Mutations in an antibody Fv against a Pseudomonas DUF2384 protein

The target was a DUF2384 domain-containing protein from Pseudomonas: MDSKQNHGQESMAVELIQRQAELVFGNKAKADHWLSQPTVEAGDCSRLQMAHSRVGYEAVKAELDRLGHGFAC

The starting antibody Fv, numbered sequentially along each chain, was: VH: QVQLVQSGAEVKKPGASVKVSCKASGYTFTRYAINWMRQAPGQGLEWMGWIYPALSATTYADKFQGRVTFTLDTSISTAYMELSRLRSDDTAVYYCARDDDDDGAPSAYWGQGTLVTVSS VL: DVVMTQSPLSLPVTLGQPASISCRSSQSLNDNVPFDELHWYLQKPGQSPQLLIYLVSNRFSGVPDRFSGSGSGTDFTLKISRVEAEDVGVYYCMQAIGARTTFGQGTKLEIK

In silico complex, binder last:
Amino acid sequence: MDSKQNHGQESMAVELIQRQAELVFGNKAKADHWLSQPTVEAGDCSRLQMAHSRVGYEAVKAELDRLGHGFAC
Amino acid sequence: QVQLVQSGAEVKKPGASVKVSCKASGYTFTRYAINWMRQAPGQGLEWMGWIYPALSATTYADKFQGRVTFTLDTSISTAYMELSRLRSDDTAVYYCARDDDDDGAPSAYWGQGTLVTVSS
Amino acid sequence: DVVMTQSPLSLPVTLGQPASISCRSSQSLNDNVPFDELHWYLQKPGQSPQLLIYLVSNRFSGVPDRFSGSGSGTDFTLKISRVEAEDVGVYYCMQAIGARTTFGQGTKLEIK
Repeated sequence: MDSKQNHGQESMAVELIQRQAELVFGNKAKADHWLSQPTVEAGDCSRLQMAHSRVGYEAVKAELDRLGHGFAC
Repeated sequence: QVQLVQSGAEVKKPGASVKVSCKASGYTFTRYAINWMRQAPGQGLEWMGWIYPALSATTYADKFQGRVTFTLDTSISTAYMELSRLRSDDTAVYYCARDDDDDGAPSAYWGQGTLVTVSS
Repeated sequence: DVVMTQSPLSLPVTLGQPASISCRSSQSLNDNVPFDELHWYLQKPGQSPQLLIYLVSNRFSGVPDRFSGSGSGTDFTLKISRVEAEDVGVYYCMQAIGARTTFGQGTKLEIK
């Protein structure tokens, strides 16, 4: 079985990050691209992959909050 | 066989700084957050913050904001916690701990602790 | 900040008997926010803390099945069905709302 006890948490985290990125970039394709780019420091892990963990989710959310805050100002 | 090995005990005077190291092994260092906690003698656990190497992201507990800095040396898989302007009530055992992201388990693997004593 | 309040703070138990520790948070843990959940740690005498229970009720690897966790909202419970000598130590609950952590004050379990 592929279900782990925290799979509901991970699915919710990824979905929330995708929705937030769409709002920040105003375009699904731009959001998806930004989320899927590999990062050098994380061994080519993408932000979308990072969102599967509690700290990764919060770190990506904080980046998006900063980008969205700039839009509000 | 995740291991976190911390630097040895330190004795400091008030006003000084201390830098505690946490060397990681048995996993890909850059993929997992490191949390920092402390425990004053006879007291409970207190969270100081975390560093996430993948994004070079940090979060500090409000109490330590402005006095604590987390850094990394990824070439030797080591995290550092530096606490400045030390006071006698900073005397504590300092711990690093790694999350287990696969299970959603925070602070699942702990270092052995580093005693920092701040005294006149 | 979220405050975590444990009860009791001191828990003498007869060997082989059950034990129960309560943890109450000042804010309800939010099921609509990922990873806003309750966890339990044990610090045995002279040792680093070790994770026992994560996400309210899941036993971490190597934790005996005599340990169980339950609860929701603001009220959580750790139970030990039969206390053994190796269970002596200080138990902490911990919440991680927004990946910011607050520990309870600790419950010292002793064999009487």

All structures and binding outcomes described here were predicted by computation, and none was measured.

The first trial combined heavy-chain S107R with light-chain L55K and was predicted to bind more weakly than the starting design, which remained the incumbent. The serine had grazed target R54, and the leucine had rested against target N6. The variant could not be placed reliably, so repulsion between the added positive charge and target R54 was only a possible cause.

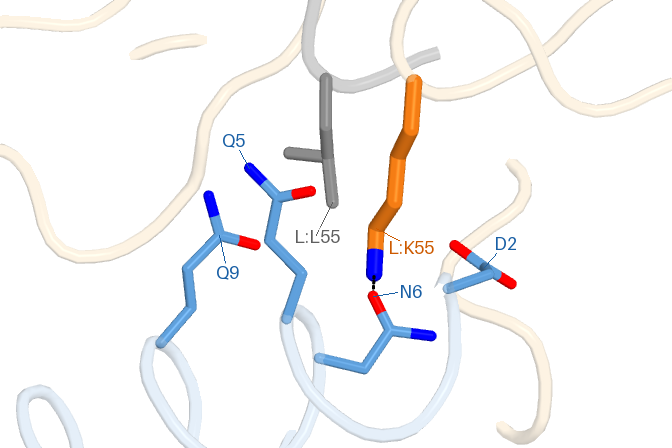
Light-chain L55K near target D2, Q5, N6 and Q9, with the old side chain gray, the new one orange and target residues blue. In every panel, a dashed line is a polar contact in that particular model; some don't hold up in repeat predictions, and the text doesn't count them.

Heavy-chain G104T and light-chain E37S, in the second trial, left predicted binding about the same and were not kept. The glycine had lightly touched target N6, and the glutamate target Q9. Such marginal contacts may have offered little to lose, although the positions of the new side chains were uncertain.

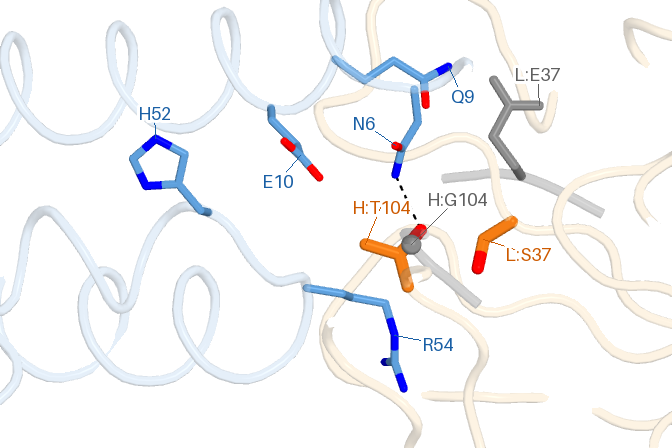
Heavy-chain G104T and light-chain E37S with target N6, Q9, E10, H52 and R54.

With heavy-chain R31E and D99E, the third variant was predicted to bind more weakly. The arginine had no stable partner on the target, whereas the aspartate had formed a salt bridge with target R54. Glutamate preserves the charge but carries it one carbon farther out, which may have spoiled that pairing. No dependable structure emerged to check this, and neither mutation was tested alone.

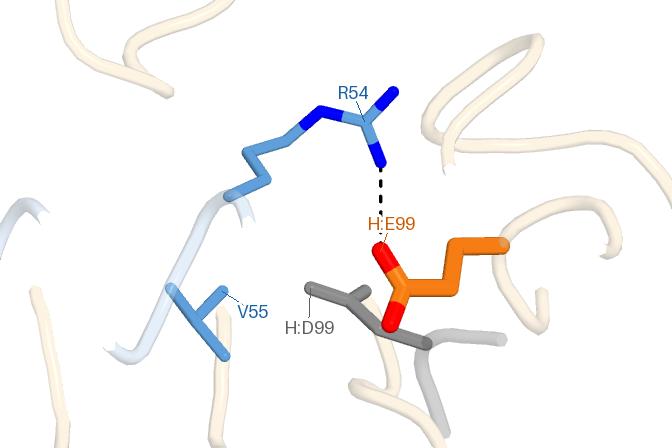
Heavy-chain D99E beside target R54 and V55.

The fourth trial, light-chain N32W with Y54L, gave weaker predicted binding. The asparagine had brushed target M12 and L16, and the framework tyrosine had brushed target Q5. Tryptophan might seem suited to those hydrophobic helix residues, but its bulk could also have crowded them. The modelled complex was too uncertain to tell.

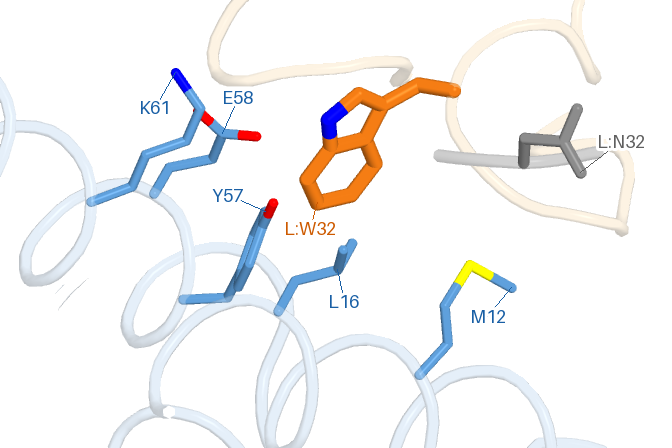
Light-chain N32W, laid onto the earlier design's pose, with target M12, L16, Y57, E58 and K61.

The fifth trial introduced heavy-chain G104Y and light-chain E37Y, and the Fv was expected to bind more weakly. It had no well-defined position on the target. Since threonine and serine had been tolerated at these sites, near target N6 and Q9 respectively, at least one of the aromatic rings was plausibly too large.

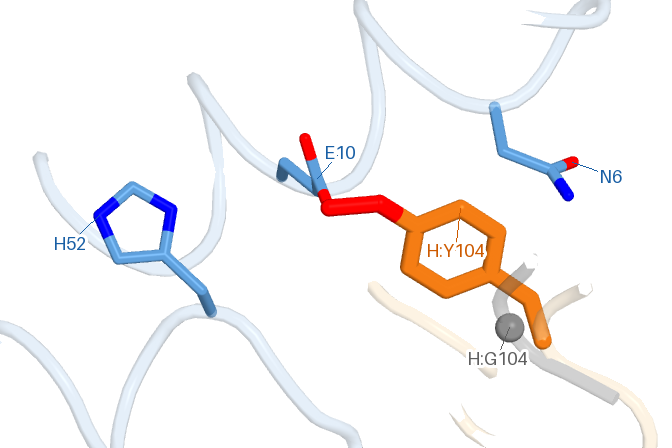
Heavy-chain G104Y near target N6, E10 and H52.

In the sixth trial, light-chain R100T and T101E produced a design predicted to bind far more tightly. Neither original residue had held a steady contact with the target. The new glutamate lay against target R54 and formed a salt bridge with it, while the new threonine just reached the same arginine. Removing a positive charge and adding a negative one probably made this loop a better host for it.

The heavy chain adjusted too. Its D99 and P106 let go of target R54, and its D103 lost a backbone hydrogen bond to target N6. In exchange, heavy-chain W50 and A57 met target E58 and A59 respectively, and heavy-chain D101 hydrogen-bonded to target S53. The variant became the incumbent.

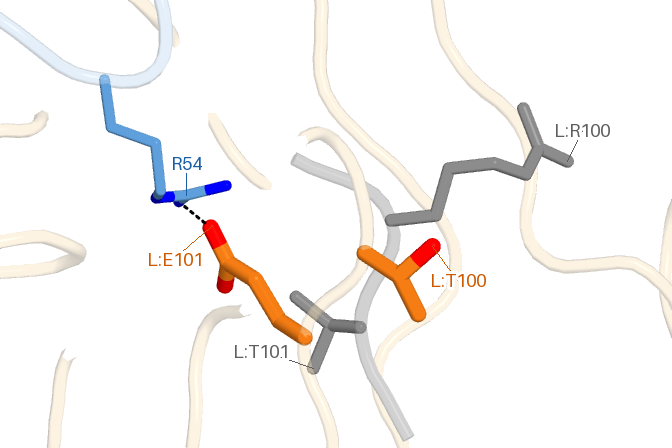
Light-chain R100T and T101E with target R54.

Heavy-chain T30P and light-chain D36V followed in the seventh trial, and the result was predicted to bind more tightly. Proline gave up the threonine's hydrogen bond to the backbone of target E41 but stayed in contact with that residue. The valine made a backbone hydrogen bond to target Q9, which the aspartate had only grazed, and neighbouring light-chain F35 gained contact with target E10. A better-seated light-chain loop may have outweighed the lost bond, though the two effects were not separated. Both mutations were carried forward.

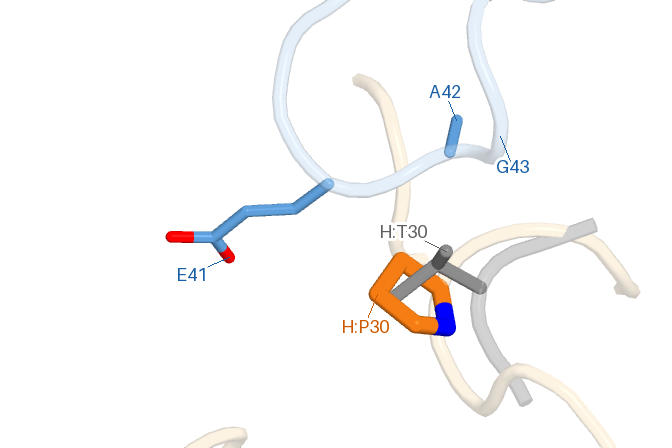
Heavy-chain T30P beside target E41, A42 and G43.

The eighth trial paired heavy-chain S107A with light-chain A96G and was predicted to bind far more weakly than the incumbent. The serine had no lasting target contact by this stage, while light-chain A96 had leaned on target R54. Each mutation removed only a hydroxyl or a methyl group, and without a reliable structure the size of the loss went unexplained.

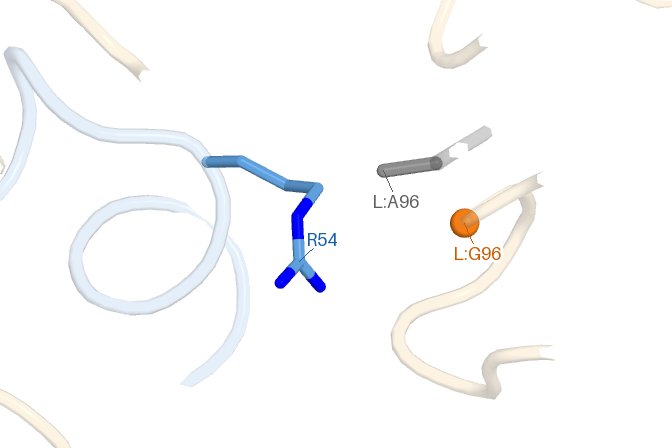
Light-chain A96G of the eighth trial, with target R54.

Light-chain D31E and A96G, in the ninth trial, also led to much weaker predicted binding. The aspartate had only skimmed target M12, and the variant could not be positioned with confidence. Loss of the alanine's methyl group beside target R54 was common to this trial and the previous one, but a second mutation confounded it each time.

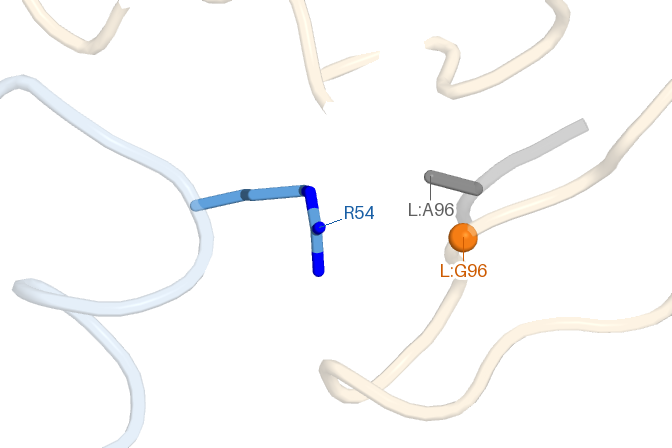
Light-chain A96G of the ninth trial, with target R54.

When the tenth trial joined light-chain A96G to A99S, the Fv was predicted to bind far more weakly. The alanines had sat against target R54 and E58 respectively. Making one site more flexible and the other more polar may together have unsettled the loop, but no trustworthy arrangement was obtained to show it.

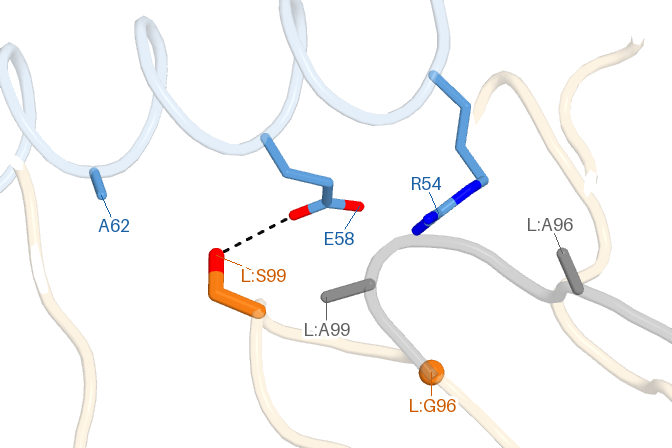
Light-chain A96G and A99S with target R54, E58 and A62.

The eleventh trial combined light-chain L38Y with A96G, and this variant was predicted to bind more tightly. Neither leucine nor tyrosine at position 38 engaged the target steadily, and the glycine kept only a faint touch on target R54. Elsewhere, heavy-chain R31 gained contact with target C45, heavy-chain W50 with target A59, and light-chain F35 with target H52, while heavy-chain A33 left target V55.

Glycine at light-chain position 96 was therefore acceptable in some company. One inference was that the larger tyrosine and the smaller glycine complemented each other within the antibody and shifted its binding loops, although L38Y was never tried alone. Both mutations entered the incumbent.

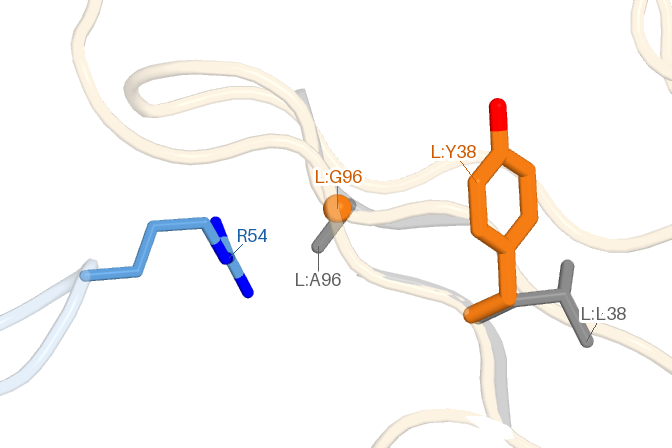
Light-chain L38Y and A96G with target R54.

Heavy-chain F29S and light-chain I97L made up the twelfth trial, which weakened predicted binding. Heavy-chain position 29 had no steady target contact before or after, and the leucine grazed target R54 as the isoleucine had. Heavy-chain Y52 lost contact with target M50, and heavy-chain D101 lost its hydrogen bond to target S53, although heavy-chain P30 and A33 picked up target A42 and V55 respectively. A phenylalanine at this site commonly anchors its loop from within, so its removal may have acted indirectly.

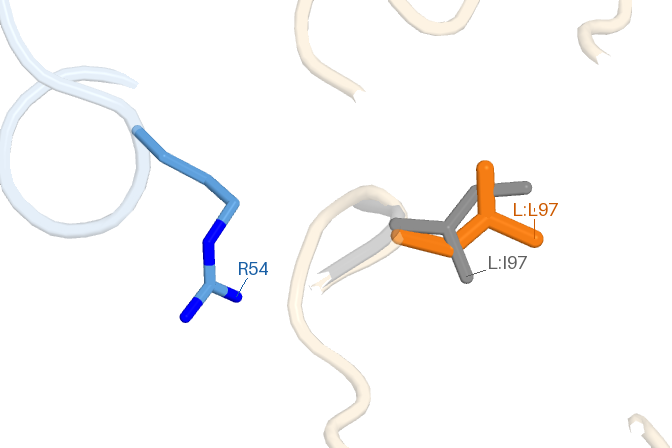
Light-chain I97L of the twelfth trial, with target R54.

In the thirteenth trial, heavy-chain S56G with light-chain I97L was predicted to bind about as tightly as the incumbent, which was retained. The serine's slight contact with target R66 disappeared, light-chain F35 lost target H52, and the leucine again grazed target R54. The tolerance of I97L here pointed to heavy-chain F29S as the likelier cause of the preceding loss.

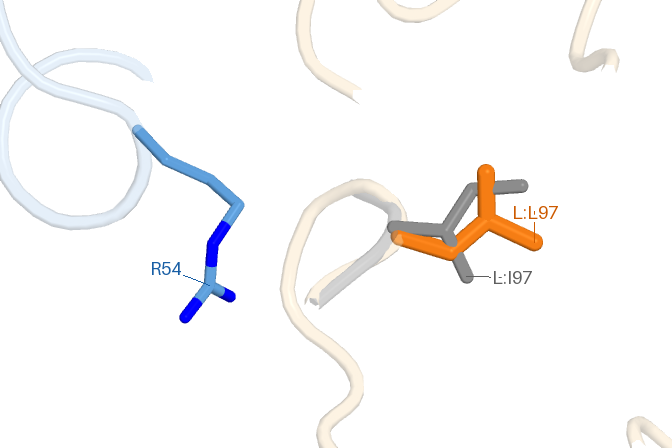
Light-chain I97L of the thirteenth trial, with target R54.

Light-chain D31E and F60Y, the fourteenth trial, made no appreciable difference to predicted binding and were not adopted. The glutamate lost the aspartate's faint contact with target M12, and neither aromatic residue at position 60 held on to the target. Both were conservative changes at sites that seemed to contribute little directly.

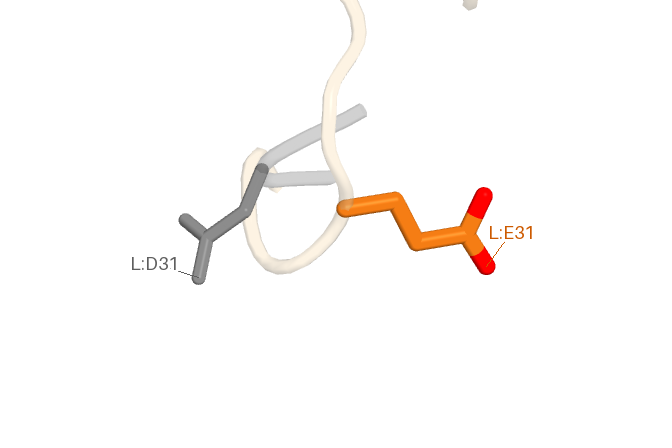
Light-chain D31E, with no target residue close enough to be drawn.

The fifteenth variant carried heavy-chain Y52N and light-chain F35R and was predicted to bind far more weakly. The tyrosine had covered target M50, V55, G56 and A59, and the phenylalanine had nestled among target Q9, E10, A13, H52, S53, R54 and Y57. Asparagine offers much less nonpolar surface, and arginine would bring a like charge close to target R54. Either could have explained the loss, and the variant had no credible placement from which to judge.

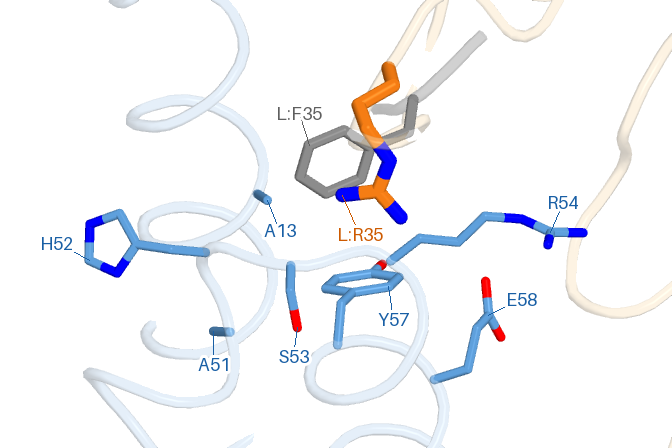
Light-chain F35R with target A13, A51, H52, S53, R54, Y57 and E58.

Heavy-chain R31F and light-chain D31Y, in the sixteenth trial, gave an Fv predicted to bind more weakly. The arginine had lain against target A42 and C45, whereas the phenylalanine met target A42 and G43. The tyrosine found no steady partner in place of the aspartate's light touch on target M12. Heavy-chain A33 regained target V55, but heavy-chain D101 lost its hydrogen bond to target S53. The added rings apparently did not repay what was given up.

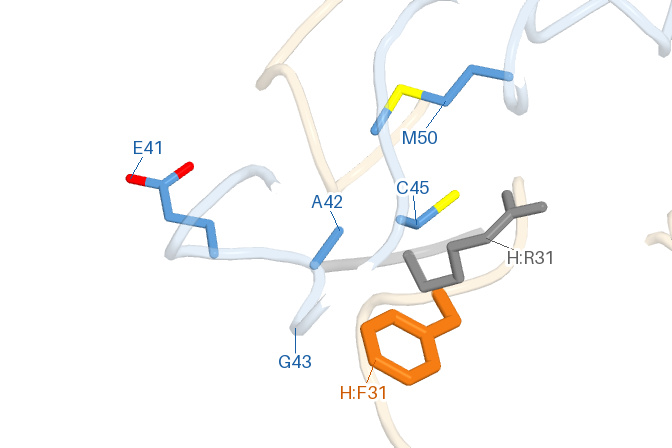
Heavy-chain R31F with target E41, A42, G43, C45 and M50.

The best design overall came from the eleventh trial and was predicted to bind far more tightly than the start, with a confidently modelled interface. It carried heavy-chain T30P and light-chain D36V, L38Y, A96G, R100T and T101E.

Its sequence was: VH: QVQLVQSGAEVKKPGASVKVSCKASGYTFPRYAINWMRQAPGQGLEWMGWIYPALSATTYADKFQGRVTFTLDTSISTAYMELSRLRSDDTAVYYCARDDDDDGAPSAYWGQGTLVTVSS VL: DVVMTQSPLSLPVTLGQPASISCRSSQSLNDNVPFVEYHWYLQKPGQSPQLLIYLVSNRFSGVPDRFSGSGSGTDFTLKISRVEAEDVGVYYCMQGIGATETFGQGTKLEIK

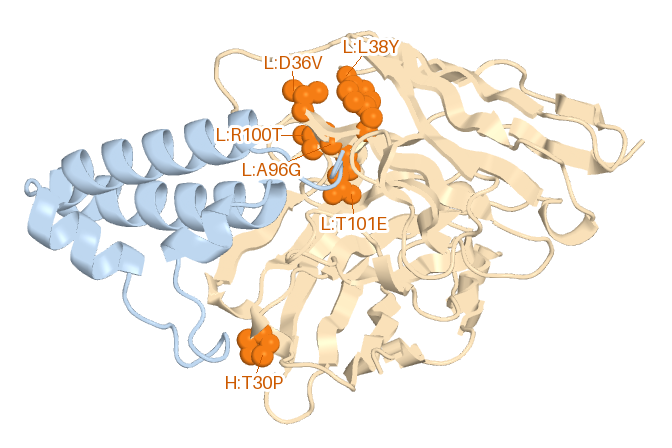
The whole final complex, with the target pale blue, the binder pale orange and side chains that differ from the start as orange spheres.

Taken together, the predictions favored an acidic setting for target R54, supplied in the best design by salt bridges from light-chain E37 and E101 and supported by a backbone hydrogen bond from light-chain G98. They also favored aromatic and nonpolar side chains against the target's helices: heavy-chain W50, Y52 and L55 over the patch around target M50, V55 and A59, and light-chain P34 and F35 around target A13 and Y57. Hydrogen bonds from heavy-chain D101 to target S53 and from the backbone of light-chain V36 to target Q9 accompanied tighter predicted binding.

The predictions disfavored replacing heavy-chain Y52 and light-chain F35 together with polar residues, adding large rings at the sites tried along the margins, and probably removing heavy-chain F29. Glycine at light-chain position 96 was favored only alongside tyrosine at light-chain position 38, so those two were best treated as a pair.